The target is a methyl-accepting chemotaxis protein from Pseudomonadota.

Target sequence: QEIGRQVAGSAELAQRAVHEADQTGTLVQELSAAVSRIGDVVGLISNIAGQTNLLALNATIEAARAGAAGKGFAVVASEVKALAEQTAKATNEISGQIAQIQGSTGQAVTSIGGITGRIR

Starting binder: SRGLSILERLLKRLVKAVERALKMGPKNKEQVKKTIKKLKEAVELVKEAKKEAKEEEKKISHHHN

The predicted pose of the binder on its target:
């Protein structure tokens, strides 16, 4: 009789553990999707920074062709190039942080799968 | 995240710098206008990413509690 109660109580605890693992898995999947979307945005910005850097290079060439008349333009073109480079560097740093989160999310998925597999 | 806030500020500064370049009368005004449009769209995307990151932080904190 006491063994029968312990078995029933253990089954209820196992069912609660499966339910909580499933809820956690859903949250991790939502986090993974959100991180992926943030990564896409960061990648797009990296691309735009590269395009802006090339525009600034072309502007520097135009300024050189204008000689003295292009000096003011050259200063602004140099500033655009510097900001584009800083932007690319910032996107690289954020991409590294995204990769770390994606790795942690993958480990969480594996751990949750291990919990679900043991209980089933 | 905090990196996204830094990126947002850098992008806003870049928009201003490119707008100054446009006002100085470059020959390729259409290319400069396209770049400004793309940069402004990127600012909006960073703002959306910041909101999404904060929403995910809320879900994690609420679940942890």

All structures and binding outcomes here were computed, not measured.

The first mutant carried methionine in place of Lys27, in the loop between the binder's two helices, and was predicted to boost binding. Lysine had only grazed the target's Glu62, whereas methionine lay against its Leu55, Ala59 and Phe73. A flexible, uncharged side chain probably suited this hydrophobic patch better. The mutant became the running best.

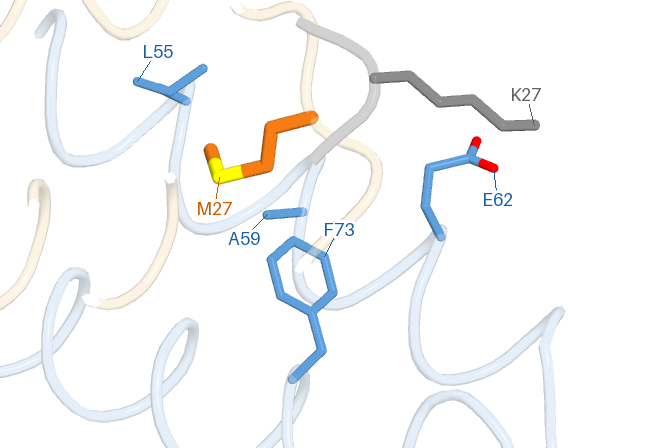
Methionine (orange) in place of binder Lys27 (gray), with target Leu55, Ala59, Glu62 and Phe73 (blue). Throughout, dashed lines are the polar contacts of just the one model drawn; the text follows the consensus of the predictions, so the two can differ.

Phenylalanine in place of Leu4, glycine in place of Leu10 and glutamate in place of Ala53 were together strongly disfavored by the calculation and were discarded. The leucines, on the first helix, had touched the target's Ile38 and Gln86, respectively, but the mutant could not be placed reliably. Glycine may have destabilized the helix, although no substitution was tested alone.

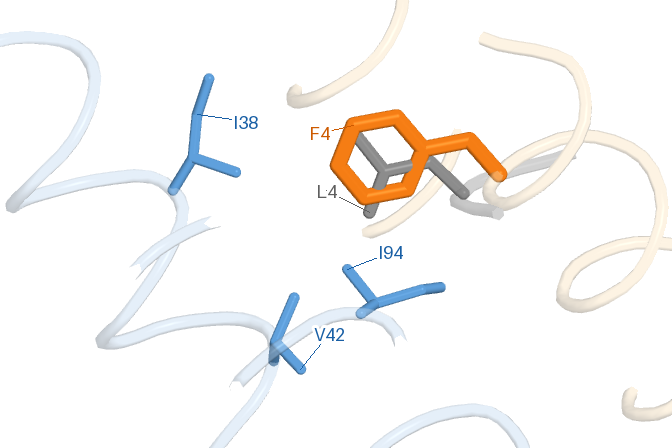
Phenylalanine in place of binder Leu4, with target Ile38, Val42 and Ile94.

Alanine in place of Arg20, on the first helix, was computed to be unfavorable. Arginine had formed a salt bridge with the target's Glu79, while alanine merely brushed its Val76. The binder's Ala17 also lost contact with Glu79, suggesting that the charge pair had held this stretch close. Arginine stayed.

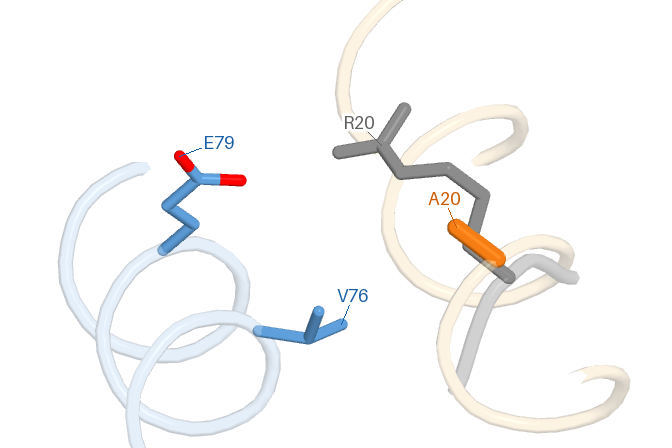
Alanine in place of binder Arg20, with target Val76 and Glu79.

Alanine in place of Glu52, on the second helix, was predicted to diminish binding. Glutamate had rested against the target's Ala34 and paired with its Arg37. Alanine kept no consistent contact, so the cost could have come from lost reach, lost charge or both. Glutamate was retained.

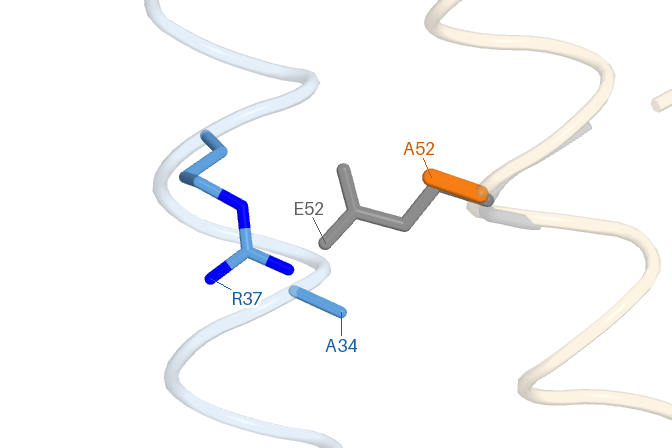
Alanine in place of binder Glu52, with target Ala34 and Arg37.

The mutant with isoleucine in place of Leu11, on the first helix, was inferior by the score and was dropped. Leucine had reached the target's Ile45 and Thr87, but isoleucine met only Ile45. The two are equally large, so branching nearer the backbone may have spoiled the fit in this setting.

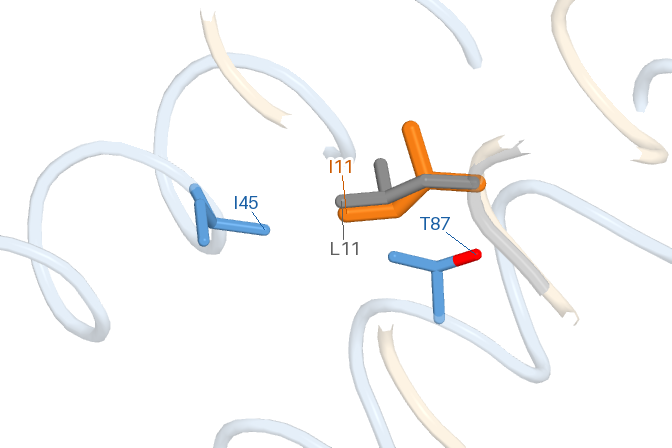
Isoleucine in place of binder Leu11, with target Ile45 and Thr87.

Methionine in place of Leu7, with phenylalanine in place of both Ala17 and Arg20, was computed to be highly unfavorable. No dependable complex emerged. Leu7 had nestled among the target's Ile45, Thr91 and Ile94, and Ala17 against its Glu79 and Val80. Crowding at position 17 and removal of the Arg20 salt bridge were both plausible causes. The running best stood.

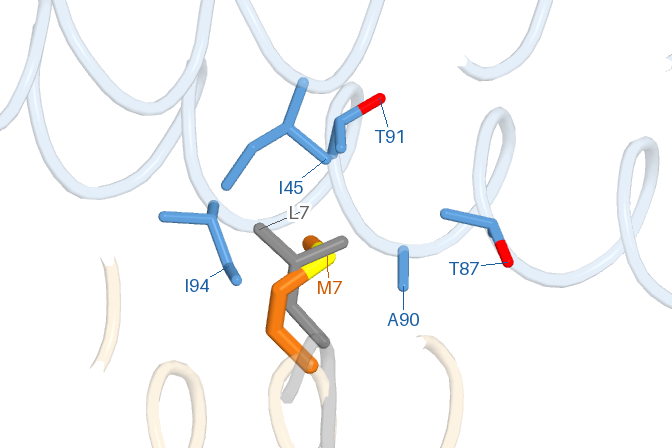
Methionine in place of binder Leu7, with target Ile45, Thr87, Ala90, Thr91 and Ile94.

Histidine in place of Thr35, on the second helix, was favored by the calculation. It kept threonine's contacts with the target's Thr52 and Leu55, reached its Gln51, and hydrogen-bonded to Thr52. A ring offering both surface and polar atoms apparently suited this partly polar site, even though the binder's Lys38 lost contact with the target's Ile48. This mutant became the running best.

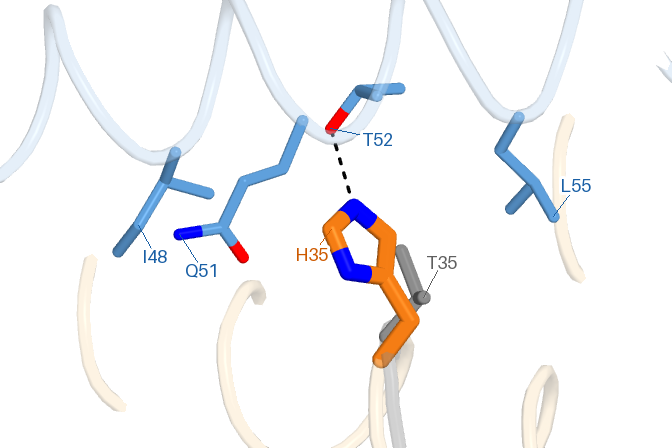
Histidine in place of binder Thr35, with target Ile48, Gln51, Thr52 and Leu55.

Tryptophan in place of Leu11, glutamate in place of Arg20 and leucine in place of His63 gave a mutant far inferior by the score, and it was rejected. Its position on the target was uncertain. Tryptophan may have been too bulky beside the target's Ile45, glutamate may have repelled its Glu79, and leucine could not reproduce histidine's side-chain hydrogen bonding near its Thr24. These effects could not be separated.

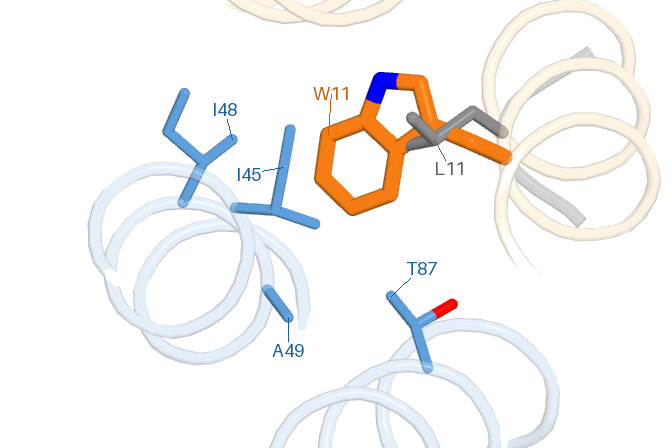
Tryptophan in place of binder Leu11, with target Ile45, Ile48, Ala49 and Thr87.

Isoleucine in place of His35, valine in place of Ala53 and glutamate in place of His63, all on the second helix, were predicted to diminish binding sharply. Isoleucine kept histidine's neighbors but lost the hydrogen bond to the target's Thr52. Valine, like alanine, only skimmed the target's Ile38, and glutamate still hydrogen-bonded to its Thr24. Other contacts along the helix shifted, with gains as well as a loss. The missing bond may have contributed, but the contacts did not explain so large a decline. None was kept.

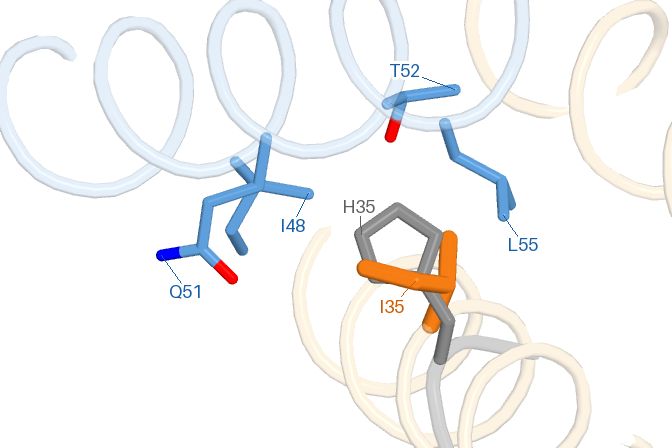
Isoleucine in place of binder His35, with target Ile48, Gln51, Thr52 and Leu55.

Glutamine in place of Glu52 was essentially neutral by the score. It gave up the salt bridge to the target's Arg37 but still touched its Ala34. Set beside the alanine mutant, this suggested that the side chain's size and shape mattered more than its charge. The running best kept glutamate.

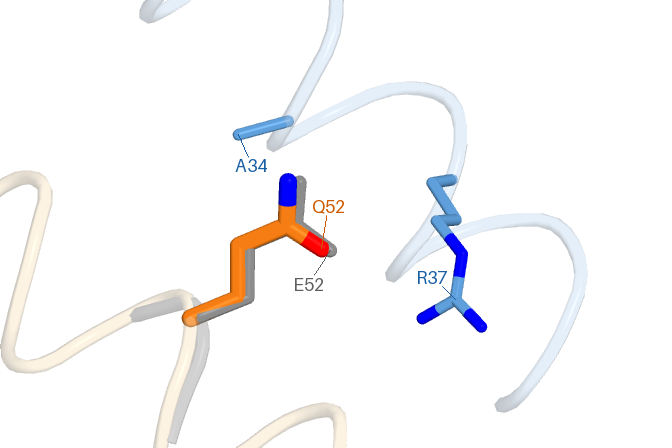
Glutamine in place of binder Glu52, with target Ala34 and Arg37.

Methionine in place of Glu56, a turn farther along the second helix, left predicted binding about the same. Both side chains lay against the target's Leu31 and Ala34, so the more hydrophobic one found no new partners. It was not adopted.

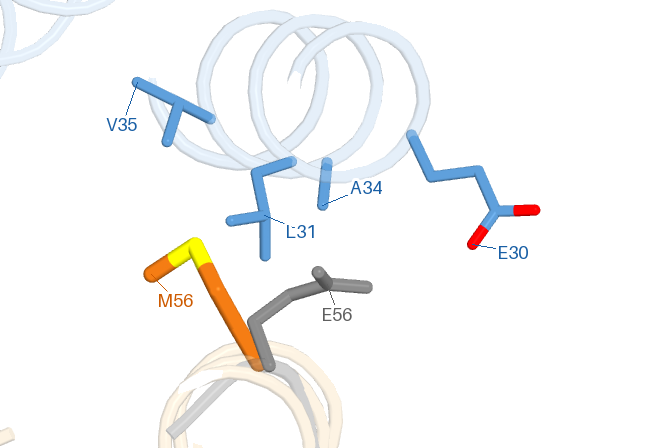
Methionine in place of binder Glu56, with target Glu30, Leu31, Ala34 and Val35.

Tyrosine in place of Glu52 was disfavored by the calculation and was set aside. It leaned on the target's Arg37 without a salt bridge and lost its Ala34, while the binder's Ala17 parted from the target's Val80. Both unfavorable substitutions at position 52 had lost Ala34, which pointed to that contact as the useful one.

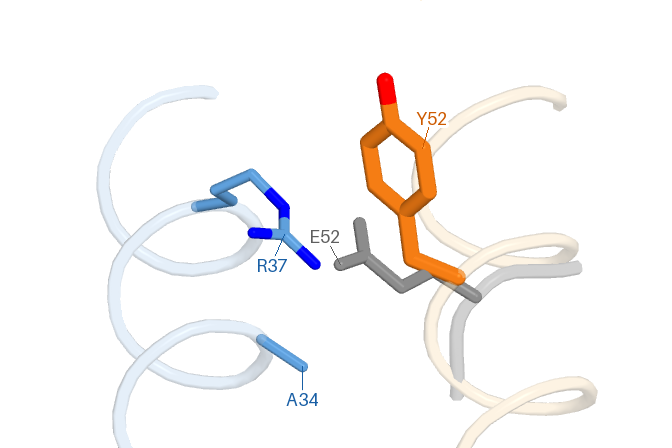
Tyrosine in place of binder Glu52, with target Ala34 and Arg37.

Alanine in place of Leu14, methionine in place of Ala21 and serine in place of Ala49 gave a mutant superior by the score. On the first helix, Ala14 kept the target's Leu83 but gave up its Thr52, Val80 and Ala84. Ala21 had scarcely reached the target's Phe73 and Val76, whereas methionine spread across its Leu55, Ala59, Phe73, Ala77 and Val80. Ser49 preserved the contact with the target's Ile38. Elsewhere, the binder's Met27 gained the target's Asn58 and Glu62. Fuller coverage of the hydrophobic patch may have outweighed the losses, but no substitution could be credited alone. All three entered the running best.

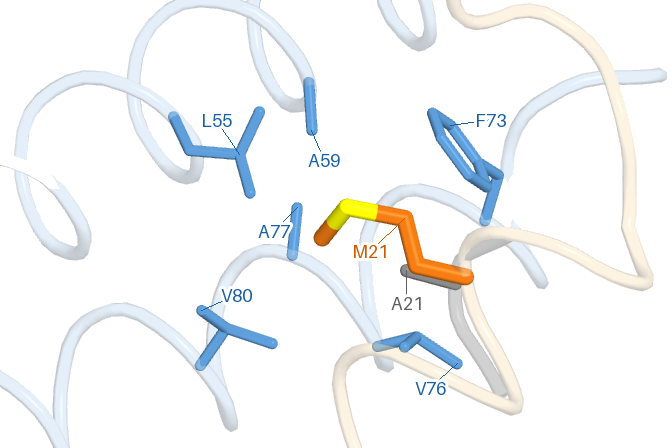
Methionine in place of binder Ala21, with target Leu55, Ala59, Phe73, Val76, Ala77 and Val80.

Phenylalanine in place of Arg13, tyrosine in place of Met21 and valine in place of Leu45 were computed to be very unfavorable, and none was retained. The calculation found no convincing arrangement for the complex. Arg13 had touched the target's Leu83, and Leu45 its Val41. A rigid tyrosine ring may have fitted poorly where methionine could bend, though the other substitutions could also have been responsible.

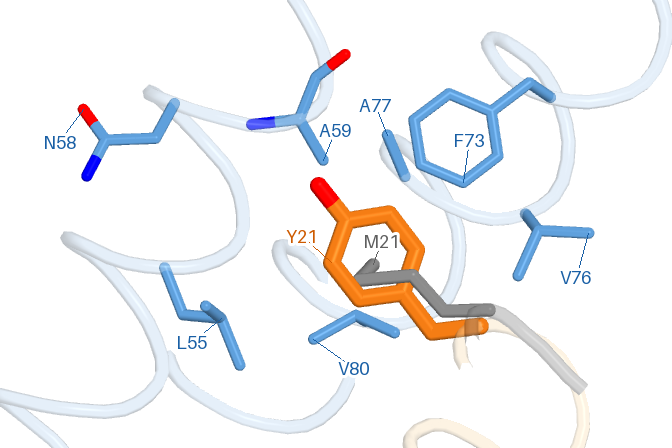
Tyrosine in place of binder Met21, laid onto the earlier design's pose, with target Leu55, Asn58, Ala59, Phe73, Val76, Ala77 and Val80.

Tyrosine in place of Leu10, valine in place of Met21 and phenylalanine in place of His35 were heavily disfavored by the calculation. The binding geometry was unresolved, so explanations were tentative. Valine lacked methionine's reach, phenylalanine could not hydrogen-bond to the target's Thr52, and tyrosine added bulk near its Gln86. The running best was unchanged.

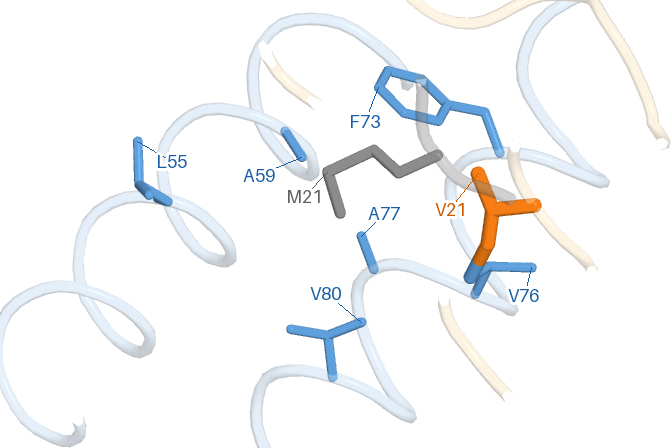
Valine in place of binder Met21, with target Leu55, Ala59, Phe73, Val76, Ala77 and Val80.

Methionine in place of His63, near the binder's C terminus, made little difference to the score. It kept the contact with the target's Leu27 and lost the hydrogen bond to its Thr24, which therefore seemed dispensable. Histidine remained.

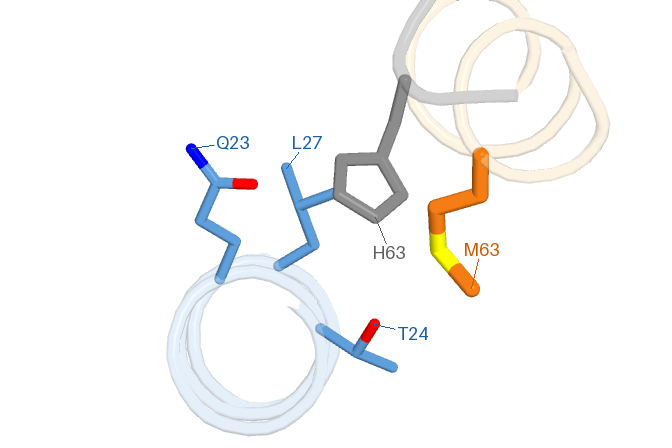
Methionine in place of binder His63, with target Gln23, Thr24 and Leu27.

Isoleucine in place of Leu11, glycine in place of Ala53 and serine in place of Glu56 were jointly computed to be about neutral and were not carried forward. Leu11 now touched only the target's Ile45, as did isoleucine, perhaps explaining why the earlier penalty was not apparent. Glycine, like alanine, hardly met the target's Ile38, and the binder's Leu4 lost that contact. Serine drew back from the target's Leu31 and Ala34 but removed a negative charge near its Glu30, so these effects may have canceled.

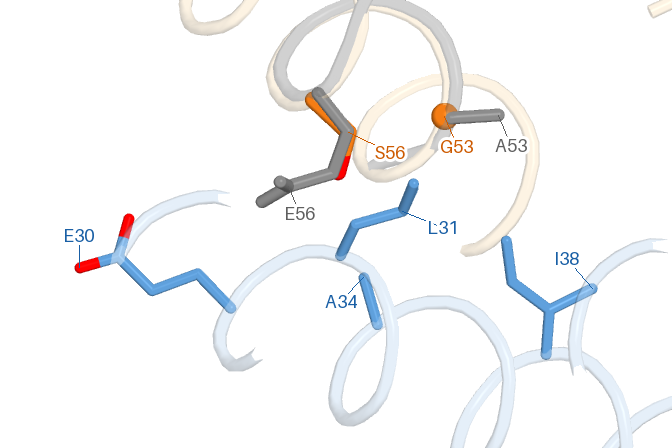
Serine in place of binder Glu56 and glycine in place of Ala53, with target Glu30, Leu31, Ala34 and Ile38.

The best design overall carried Ala14, Met21, Met27, His35 and Ser49. It was far superior to the starting binder by the score, with a confidently predicted interface.

Final binder: SRGLSILERLLKRAVKAVERMLKMGPMNKEQVKKHIKKLKEAVELVKESKKEAKEEEKKISHHHN

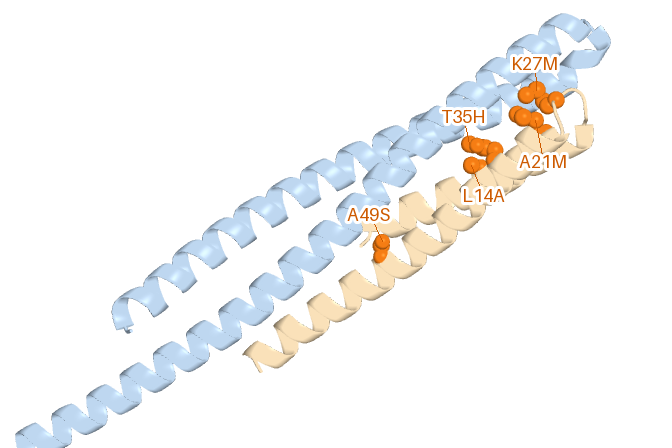
The final complex, with the target pale blue, the binder pale orange and side chains differing from the start as orange spheres.

The predictions favored flexible hydrophobic side chains over the target's Leu55, Ala59 and Phe73, supplied by methionine at binder position 27 and, as part of a combined change, at 21. They also favored histidine at 35, hydrogen-bonded to the target's Thr52, and arginine at 20, paired with its Glu79. Position 52 did best with glutamate or glutamine reaching the target's Ala34. Binder leucines 4, 7, 11, 39 and 45 covered the target's hydrophobic stretch from Ile38 to Ile48, although only Leu11 was tested alone. Binder positions 56 and 63 tolerated methionine without predicted gain.

The predictions argued against alanine at binder position 20, alanine or tyrosine at 52, and isoleucine at 11 where leucine reached the target's Thr87. Every combination that added an aromatic ring to the first helix was also strongly disfavored, though the rings themselves were never isolated as the cause.